The starting design was an antibody Fv of 229 residues, set against a winged helix-turn-helix domain-containing protein from Prevotellaceae.

Target sequence, possibly a single domain of the protein: MTLEEKAGTLAGKVWEFLNAAGAANEKEIMKGIKVRRSTEFYLAIGWLLREGKLNIAGKDDNLTFSLK

Starting design: VH: EVQLVQSGAEVKKPGASVKVSCKASGYPFTLSLMHWVRQAPGQGLEWIGGIIRVVEFTIYRRKFQGRVTMTADTSTSTVYMELSSLRSEDTAVYYCARQYNNRRAYWGQGTLVTVSS VL: DVQVTQSPSSLSASVGDRVTITCRSSQSLEELYPAIRYSWYLHKPGKAPQLLIYEYSKRASGVPDRFSGSGSGTDFTLTISSLQPEDFATYYCMQSHSLQLTFGQGTKVEIK

Folding the sequences together gives this model.
């Protein structure tokens, strides 16, 4: 699996989780999409940000993510 | 019209388990978070946790971690909350609830669980 | 765990009175919106809780104008401008942070 394919797959899982959950934090999303590394989480976040699909609220280490 | 209908009252002995059901009607319930909340006699409302069936996700308040399990049955549009190792302080009315787009909240009618020796 | 402290625990009032109930959060509300959201519920014995206010100050569907909410810093208030007979109940504030919910201890509003 290429890095691009992995990023797209994880981005789809994050989108699906947020569509069901509403607003959620990094730890909750990582649990929901079953990833252990924050690098994989932010790979997916970067993809969704590039597509303009996320709202991000909060500050510093207390960010909450939701779909636009 | 969305409705949440819960199972009937239960009487249990300490150390037993109880499984309360919450059946949704009016739309597919598995696509969003379903919360469980309880109220013990003379006490306030207390959040227990929640489940999102479609993404196989559960979250529990730390106090209940290890004693509570939430599951769902898509074929019957029903979510379940099972609480084990019951104590007298678990006597309460148990509610399922969800909030649609933050403007409306839907609550079940409540299920009285009595734990007595 | 986030703590939400509600006051007073009870109050006595007459029909027509102005009633104010306050919740205090352990975290600042303004810097965490929309990550943290505040709601108010009304609860009567034998009935399910009823949503009154969501997102600090927005009235839920069908809630009369006499109910209003506001928040500043760690304080979040519910005001009933003119108490009606059906308003004698217990009121709870609820904080949502991500997927977790925290209720205040409740305020019982009783007829004087």
């Amino acid at each position: 699996m290429t890095l691009e394919e992995k990023a797209g797959t994880l981005a789809g899982k994050v989108w699906e989780f947020l569509n069901a959950a509403g607003a959620a934090n990094e730890k909750e999303i990582m649990k929901g999409i079953k990833v252990r590394r924050s690098t994989e989480f932010y790979l997916a976040i970067g993809w969704l940000l590039r597509e303009g699909k996320l709202n991000i609220a909060g500050k510093d280490d207390n960010l909450t993510f939701s779909l636009k | 019209e969305v409705q949440l209908v819960q199972s009937g009252a239960e009487v249990k002995k300490p150390g037993a388990s109880v499984k309360v059901s919450c059946k949704a009607s009016g739309y597919p319930f598995t696509l969003s978070l379903m919360h469980w909340v309880r109220q013990a006699p003379g006490q306030g409302l207390e959040w227990i946790g929640g489940i999102i069936r479609v993404v196989e996700f559960t979250i529990y308040r730390r106090k209940f971690q290890g004693r509570v399990t939430m599951t769902a049955d898509t074929s019957t549009s029903t979510v379940y909350m099972e609480l084990s190792s019951l104590r007298s302080e678990d006597t309460a009315v148990y509610y399922c609830a969800r909030q649609y787009n933050n403007r409306r909240a839907y609550w079940g009618q409540g299920t009285l669980v009595t734990v007595s020796s | 765990d986030v703590q939400v402290t509600q006051s007073p625990s009870s109050l006595s009032a007459s029909v027509g009175d102005r009633v104010t109930i306050t919740c205090r959060s352990s975290q600042s509300l303004e810097e965490l919106y929309p990550a943290i959201r505040y709601s108010w519920y009304l609860h009567k014995p034998g009935k399910a809780p009823q949503l009154l206010i969501y997102e600090y100050s927005k009235r839920a569907s069908g809630v009369p104008d006499r109910f209003s909410g506001s928040g500043s810093g760690t304080d979040f208030t519910l005001t009933i401008s003119s108490l009606q007979p059906e308003d004698f109940a217990t009121y709870y504030c609820m904080q949502s942070h991500s997927l977790q919910l925290t209720f205040g201890q409740g305020t019982k509003v009783e007829i004087k």

All structures and binding outcomes here were computed, and none was tested by experiment. Numbering is sequential along each chain. Binder residues are marked VH or VL, and unmarked residues belong to the target.

CDR-H2 lay across a helical face of the target. VH Ile52 rested on Ala20 and Ala21, VH Val55 on Glu16 and Phe17, and VH Phe57 on Phe17, Glu28, Lys31 and Gly32. The backbone of VH Thr58 hydrogen-bonded to Lys31, and VH Ile59 met Glu28. From CDR-L3, VL Leu99 reached the same face while VL Ser98 lay against Ala24 and Asn25. In CDR-L1, VL Pro34 touched Ala57 on a target strand.

## Variant 1: VL L99S

VL Leu99 sat against Phe17, Ala21, Ala24 and Glu28, with its backbone hydrogen-bonded to Glu28. Replacing it with serine brought a decline in predicted affinity from the running best, which remained the starting design.

The variant could not be placed reliably on the target. A small polar side chain would plausibly cover this largely nonpolar patch less well than leucine.

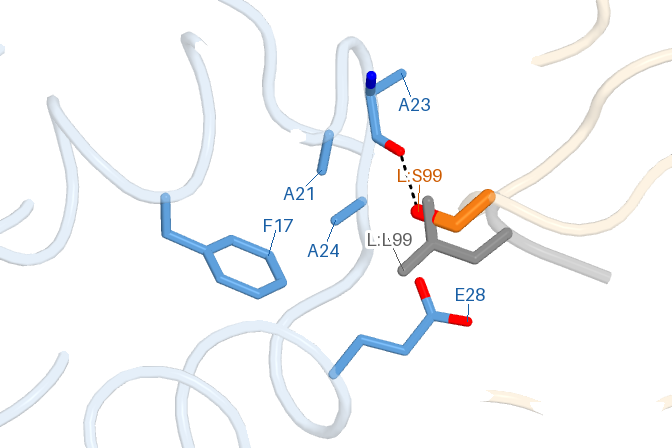
VL L99S, with the old side chain gray, the new one orange, and target Phe17, Ala21, Ala23, Ala24 and Glu28 blue. The close-ups each come from a single predicted structure, whose polar contacts are dashed; the text goes by what most predictions agree on, which may be fewer bonds.

## Variant 2: VH V55F

VH Val55, which touched Glu16 and Phe17, became phenylalanine. The binder carrying this edit was predicted to outperform the running best, and V55F was carried forward.

VH Phe55 kept those contacts, and its backbone gained a hydrogen bond to Lys34. In CDR-H1, VH Leu33 formed a backbone-to-backbone hydrogen bond with Ala20. Since these new bonds used the binder's main chain, the larger ring may have helped by changing how the loops settled on the helices.

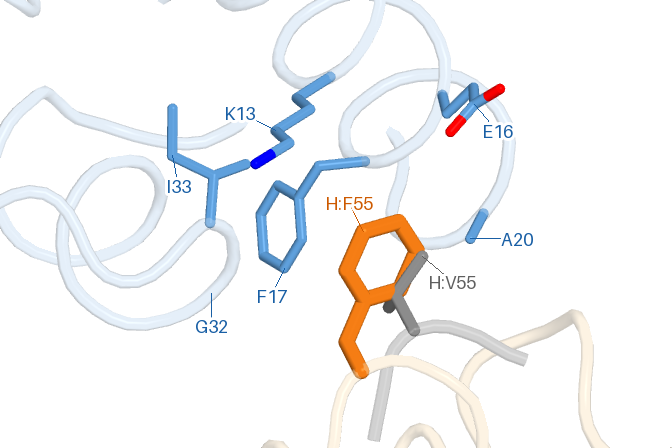
VH V55F beside target Lys13, Glu16, Phe17, Ala20, Gly32 and Ile33.

## Variant 3: VL Y33I and VL L99S

VL Tyr33 in CDR-L1 had no lasting contact with the target, while VL Leu99 lay on Ala21, Ala24 and Glu28. With isoleucine and serine in their places, the advantage in predicted binding went to the running best.

VL Ile33 also stayed clear of the target. VL Ser99 hydrogen-bonded to Glu28 and the Ala23 backbone, VH Phe55 reached Gly32 and Ile33, and VH Glu56 formed a salt bridge with Lys34. These gains apparently did not repay the loss of the original side chains, and neither edit was kept.

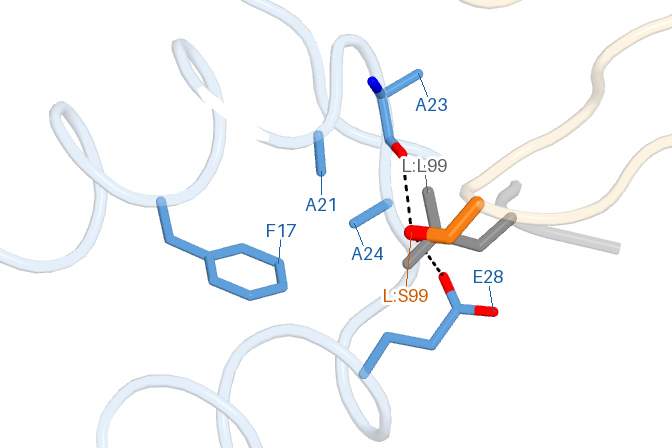
VL L99S near target Phe17, Ala21, Ala23, Ala24 and Glu28.

## Variant 4: VL S98L and VL L99S

These edits swapped neighbouring residues in CDR-L3. VL Ser98 had touched Ala24 and Asn25 and hydrogen-bonded to Glu28, next to the patch under VL Leu99. The variant lost a great deal of predicted affinity and was dropped.

No dependable pose emerged. The loop's composition was unchanged, which suggests that leucine could not do the same job from the adjacent position.

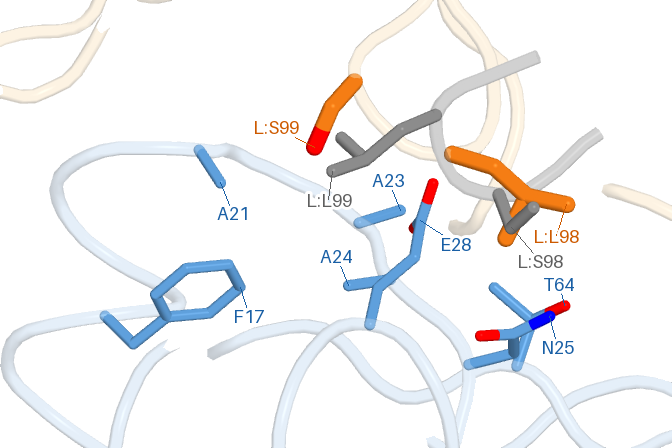
VL S98L and L99S with target residues including Ala24, Asn25 and Glu28.

## Variant 5: VH L31K and VH F57L

VH Leu31 in CDR-H1 only grazed Ala20, whereas VH Phe57 lay against Phe17, Lys31 and Gly32. Changing them to lysine and leucine greatly hindered predicted binding, so the running best stood.

VH Lys31 still grazed Ala20, but VH Leu57 made only faint contact with the ring's former partners. The pose shifted, losing the VH Thr58 bond to Lys31 and the contacts of VH Ile59 with Glu28 and VL Ser98 with Asn25. A flat ring may suit the surface left open by Gly32, though the edits' effects could not be separated.

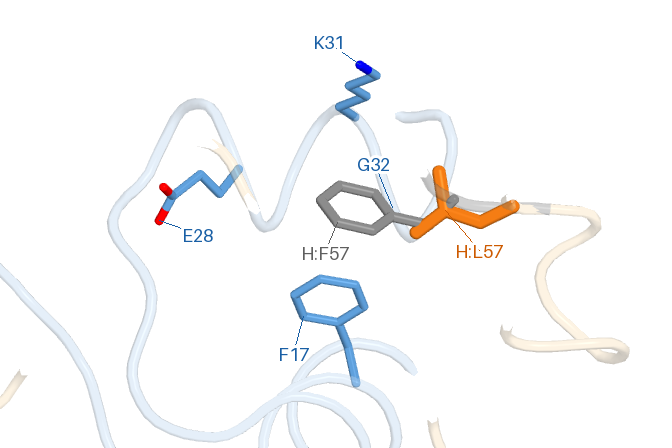
VH F57L with target Phe17, Glu28, Lys31 and Gly32.

## Variant 6: VL E31D and VL R37Y

In CDR-L1, VL Glu31 formed a salt bridge with Lys59, and VL Arg37 had no consistent target partner. Aspartate and tyrosine at these positions gave a large predicted improvement over the running best, and both were carried forward.

VL Tyr37 lay against Ala23, Ala57 and Thr64 and hydrogen-bonded to Ser66. The VL His97 backbone bonded to Thr64, and VH Leu33 met Ala21. Meanwhile the shorter VL Asp31 gave up the salt bridge, and VL Ser98 loosened from Ala24 and Asn25. Tyrosine seems suited to these strands, offering a ring for small side chains and a hydroxyl for a polar one, but it was not tested alone.

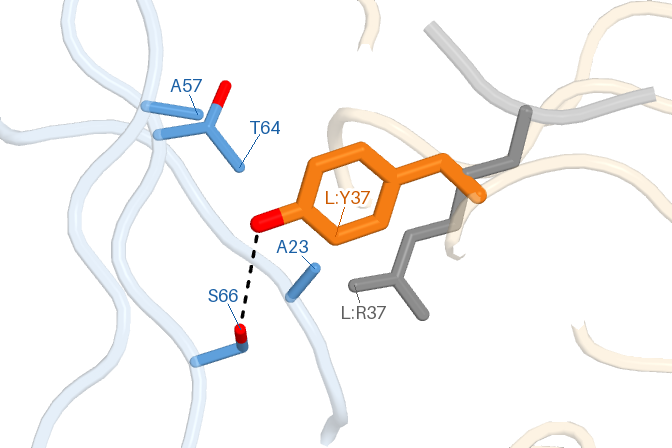
VL R37Y with target Ala23, Ala57, Thr64 and Ser66.

## Variant 7: VH N102Y and VL Y33I

Neither VH Asn102 in CDR-H3 nor VL Tyr33 held a stable contact with the target. With tyrosine and isoleucine there, the binder was predicted to underperform the running best by a wide margin, and both edits were discarded.

VH Tyr102 found no partner, VL Ile33 brushed Ala57, and VL Pro34 lost its contact with Ala57. CDR-L1 may have been disturbed, although either edit could have contributed.

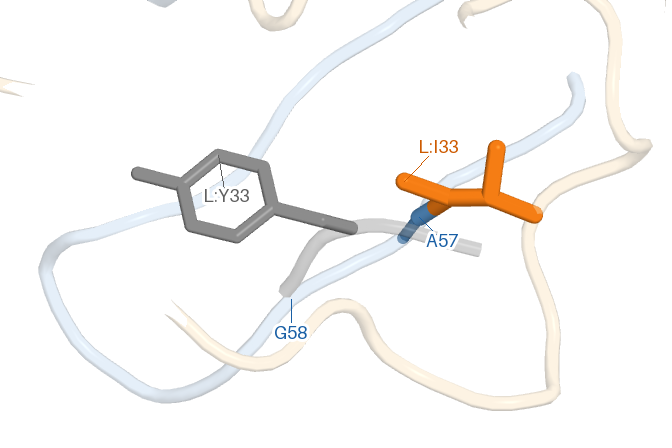
VL Y33I near target Ala57 and Gly58, with the old binder overlaid on the new pose.

## Variant 8: VH T58A

VH Thr58, which bonded to Lys31 through its backbone, was trimmed to alanine. The comparison of predicted binding strongly favored the running best, so threonine stayed.

The backbone bond survived, yet VH Leu33 lost contact with Ala21, and VL Tyr37 with Ala23 and Thr64. Threonine's branched side chain favors an extended backbone and may have supported the binder's shape, with effects well beyond its own position.

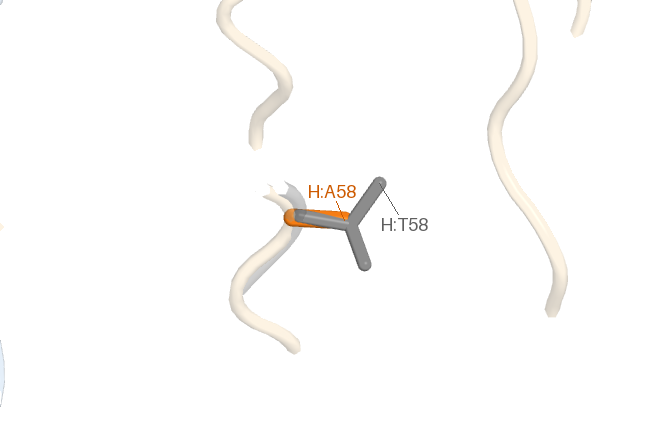
VH T58A, with no target residue close enough to be drawn.

## Variant 9: VH N101K and VL L32E

VH Asn101 in CDR-H3 made no regular target contact, while VL Leu32 in CDR-L1 touched Gly58 and Asn62. The variant with lysine and glutamate in their places gained predicted affinity and became the running best.

VH Lys101 only skimmed Gly22, VL Glu32 lost the leucine's contacts, and VH Gln99 now rested on Ala21. Neither new charge formed a salt bridge with the target. The contacts do not clearly explain the gain or assign it to either edit.

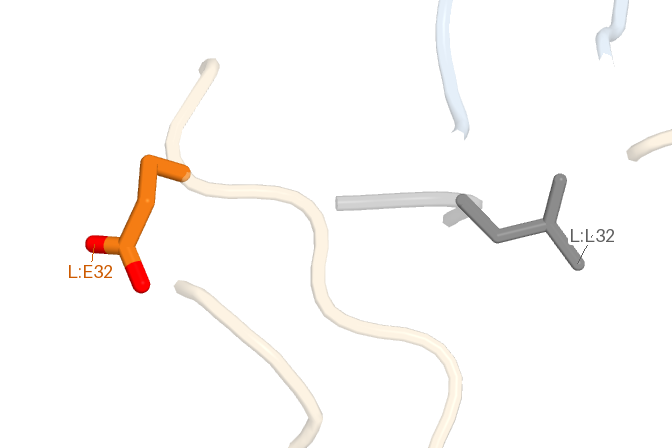
VL L32E, with the old binder overlaid on the new pose and no target residue near enough to draw.

## Variant 10: VH F55Y and VL L99I

VH Phe55 lay on Glu16 and Phe17, and VL Leu99 on Phe17, Ala21, Ala24 and Glu28. Changing them to tyrosine and isoleucine was predicted to be roughly binding-neutral, and the pair was not adopted.

VH Tyr55 lost Glu16 but kept Phe17 and the Lys34 bond, adding a hydrogen bond to the Phe17 backbone. VL Ile99 retained the leucine's contacts and added a main-chain bond with Ala23. Preserving aromatic and aliphatic bulk at the respective sites probably preserved the fit.

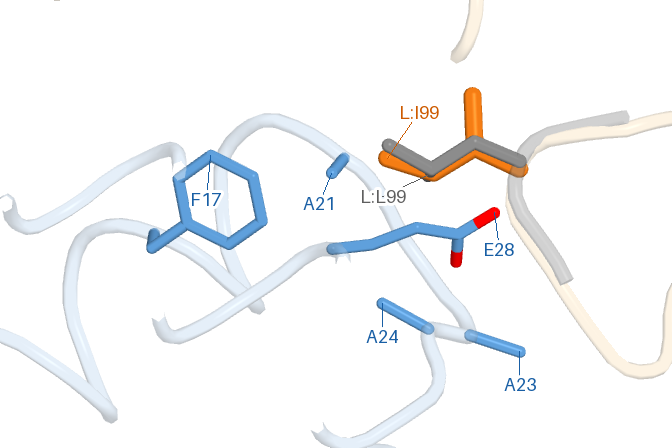
VL L99I with target Phe17, Ala21, Ala23, Ala24 and Glu28.

## Variant 11: VL Y33I

VL Tyr33, still without a persistent target contact, was changed to isoleucine on its own. Predicted affinity declined steeply from the running best, and tyrosine was retained.

VL Ile33 did not engage the target either, but VL Tyr37 lost its hydrogen bond to Ser66. VL Tyr33 may therefore help shape CDR-L1 so that its neighbours can reach the target. The milder loss in variant 3, before VL Tyr37 was present, suggests that the cost depended on context.

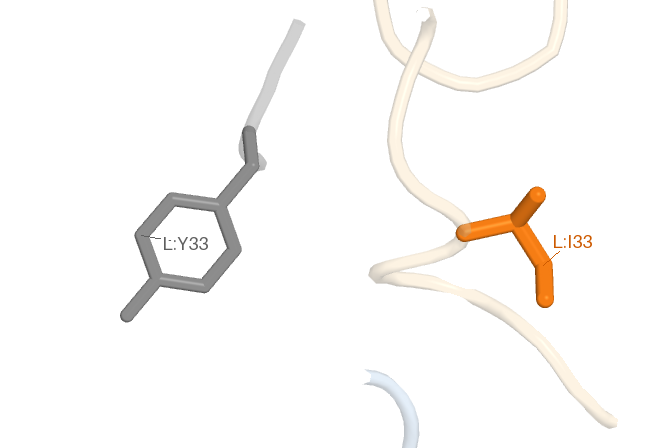
VL Y33I, with the old binder overlaid on the new pose and no target residue near enough to draw.

## Variant 12: VH F57V and VH Q99N

VH Phe57 covered Phe17, Lys31 and Gly32, while VH Gln99 in CDR-H3 touched Ala21 and hydrogen-bonded to its backbone. Carrying valine and asparagine instead, the binder fell far short of the running best in modelled binding and was set aside.

VH Val57 scarcely reached Phe17 and Gly32, and VH Asn99 lost Ala21. The backbone bonds from VH Phe55 and VH Thr58 disappeared, as did the VH Ile59 contact with Glu28. New links from VH Glu56 to Lys34 and VH Lys101 to Asn19 did not compensate. Both replacements were probably too short to fill the original roles.

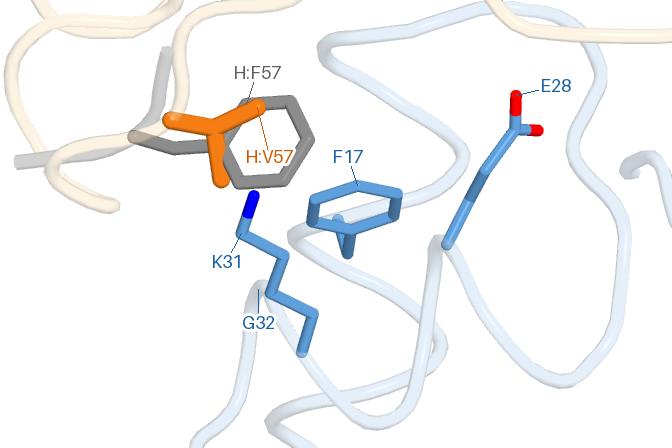
VH F57V with target Phe17, Glu28, Lys31 and Gly32.

## Variant 13: VH I52L

VH Ile52, resting on Phe17, Ala20 and Ala21, became its isomer leucine. Predicted binding was about tied with the running best, which stayed in place.

VH Leu52 kept Phe17 and Ala20 but lost Ala21, while VH Phe55 picked up Ile33. This nonpolar site appeared to tolerate different branching at the same size.

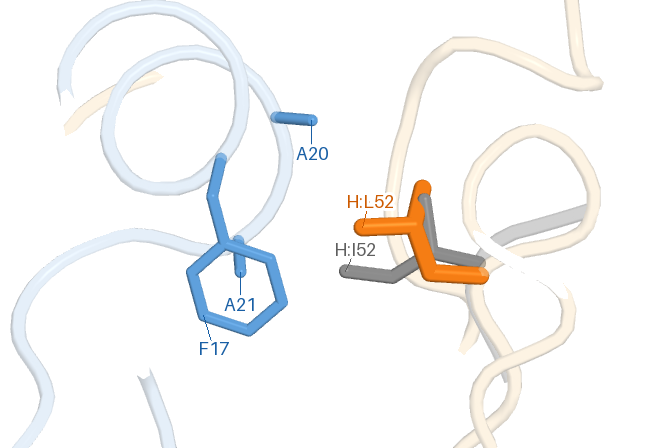
VH I52L with target Phe17, Ala20 and Ala21.

## Variant 14: VH L31G

VH Leu31, in light contact with Ala20, was replaced by glycine. The variant lost predicted affinity and was not kept.

VH Gly31 touched Ala20 just as lightly, so the contacts do not explain the result. Glycine may have made CDR-H1 more flexible and costlier to order on binding.

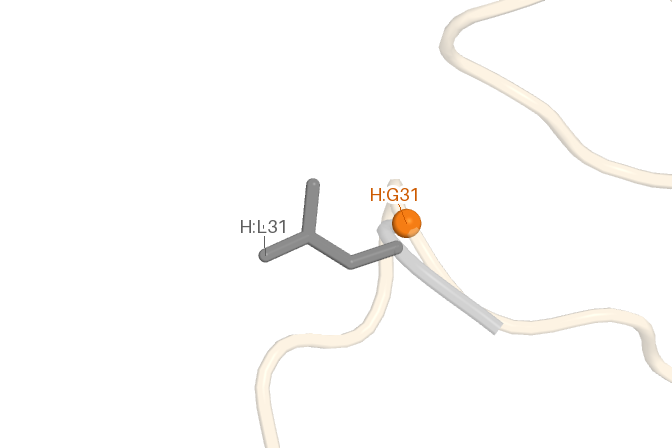
VH L31G, with no target residue close enough to be drawn.

## Variant 15: VH L31K and VL L99S

Lysine replaced VH Leu31 beside Ala20, and serine replaced VL Leu99 on Phe17, Ala21, Ala24 and Glu28. Together the edits severely hindered predicted binding, and neither was retained.

The variant had no trustworthy pose from which to read contacts. The loss of nonpolar cover in CDR-L3 may have been compounded by a change in CDR-H1.

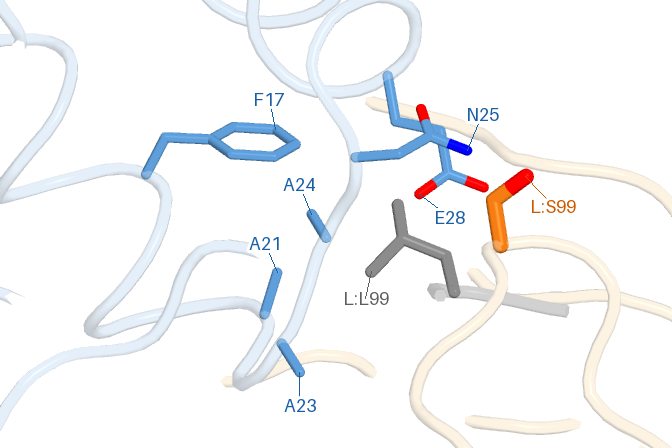
VL L99S overlaid on the earlier design's pose, with target residues including Phe17, Ala21, Ala24 and Glu28.

## Variant 16: VL L99S

VL Leu99, still on Phe17, Ala21, Ala24 and Glu28, became serine with no accompanying edit. Predicted affinity declined from the running best, so leucine stayed.

VL Ser99 used its side chain and backbone to hydrogen-bond with Glu28 and the Ala23 backbone. VH Phe57 also reached Glu28, and VL Tyr33 reached Gly58, but the leucine's packing was gone. Interface hydrogen bonds largely replace bonds to water, so they probably returned less than burying a nonpolar side chain had.

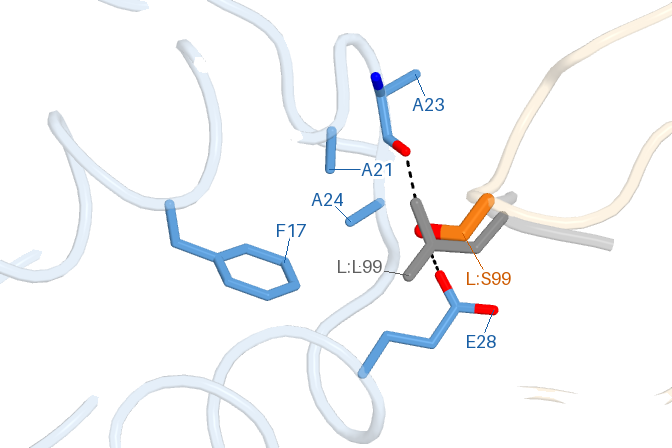
VL L99S beside target Phe17, Ala21, Ala23, Ala24 and Glu28.

## Variant 17: VL S98L and VL L99S

VL Ser98 now only brushed Ala23, Ala24, Asn25 and Glu28, while VL Leu99 held its usual patch. When the residues were swapped, a large advantage in predicted binding went to the running best, which was kept.

VL Leu98 lay on Asn25, and VL Ser99 made only glancing contacts. VH Ile59 and VH Gln99 lost their packing, and VL Tyr37 its bond to Ser66. Comparison with variant 16 suggests that S98L added a cost when serine followed it, perhaps by putting bulk against polar Asn25.

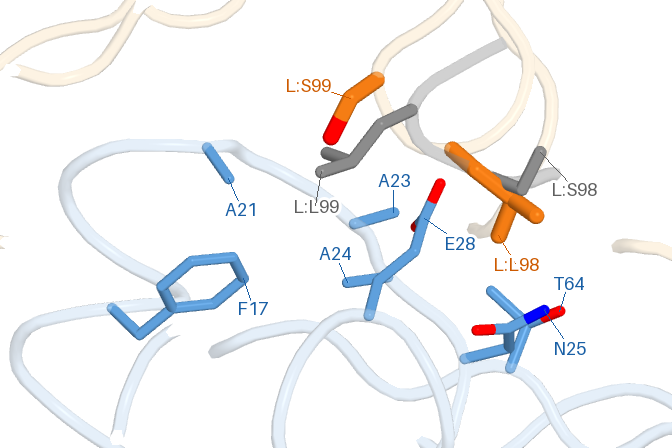
VL S98L and L99S with target residues including Ala23, Ala24, Asn25 and Glu28.

## Variant 18: VH F55I and VH F57G

VH Phe55 and VH Phe57 both touched Phe17, the former also meeting Glu16 and the latter Lys31 and Gly32. The variant with isoleucine and glycine lost much of its predicted affinity and was discarded.

Its position on the target was uncertain. Removing both rings probably stripped CDR-H2 of much of its contact surface, though each edit's share is unknown.

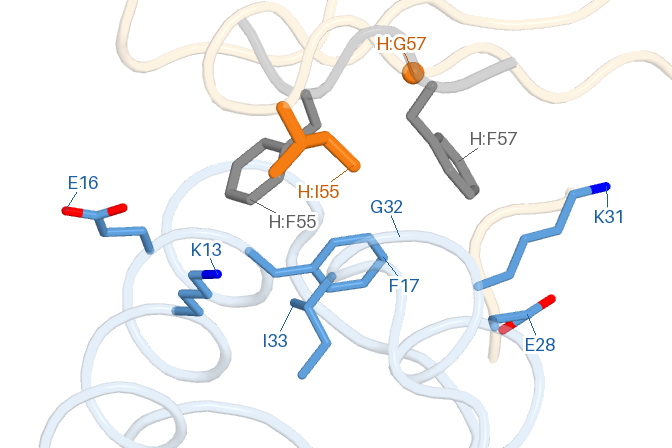
VH F55I and F57G with target residues including Glu16, Phe17, Lys31 and Gly32.

## The final design

The overall best was variant 9, which carried VH V55F and N101K with VL E31D, L32E and R37Y. It was predicted to bind far better than the start, with a confidently modelled interface.

Final design: VH: EVQLVQSGAEVKKPGASVKVSCKASGYPFTLSLMHWVRQAPGQGLEWIGGIIRVFEFTIYRRKFQGRVTMTADTSTSTVYMELSSLRSEDTAVYYCARQYKNRRAYWGQGTLVTVSS VL: DVQVTQSPSSLSASVGDRVTITCRSSQSLEDEYPAIYYSWYLHKPGKAPQLLIYEYSKRASGVPDRFSGSGSGTDFTLTISSLQPEDFATYYCMQSHSLQLTFGQGTKVEIK

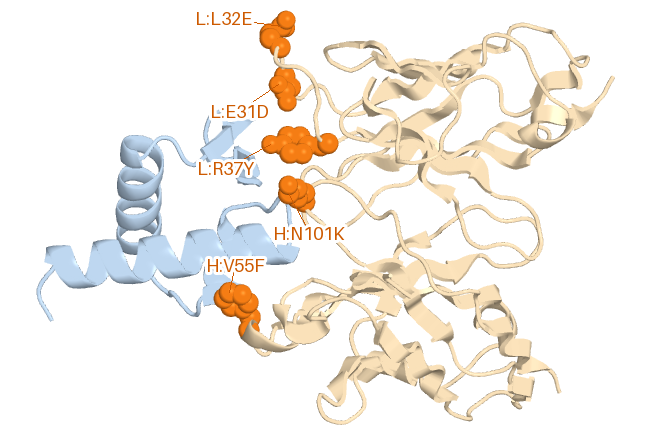
The whole final complex, with the target pale blue, the binder pale orange, and side chains that differ from the start as orange spheres.

## What this target wants

The predictions favored nonpolar cover over the patch around Phe17, Ala20, Ala21 and Ala24. That meant an aromatic ring at VH 55, phenylalanine at VH 57, and leucine or isoleucine at VH 52 and VL 99. The case for VH Phe57 rested on paired edits, as did the case for VL Tyr37, which extended the interface to Thr64 and Ser66 on the strands.

Around this core, the favored design used main-chain hydrogen bonds from VH Leu33 to Ala20, VH Phe55 to Lys34, VH Thr58 to Lys31, VL His97 to Thr64 and VL Leu99 to Glu28. VH Gln99 had the length to reach the Ala21 backbone, and VH Ile59 lay against Glu28.

The predictions argued against shrinking the CDR-H2 rings, trading VL Leu99 for serine even when hydrogen bonds were gained, or moving that leucine to VL 98. They also favored keeping VH Leu31, VH Thr58 and VL Tyr33, whose side chains had little or no contact with the target but may have held the binding loops in shape.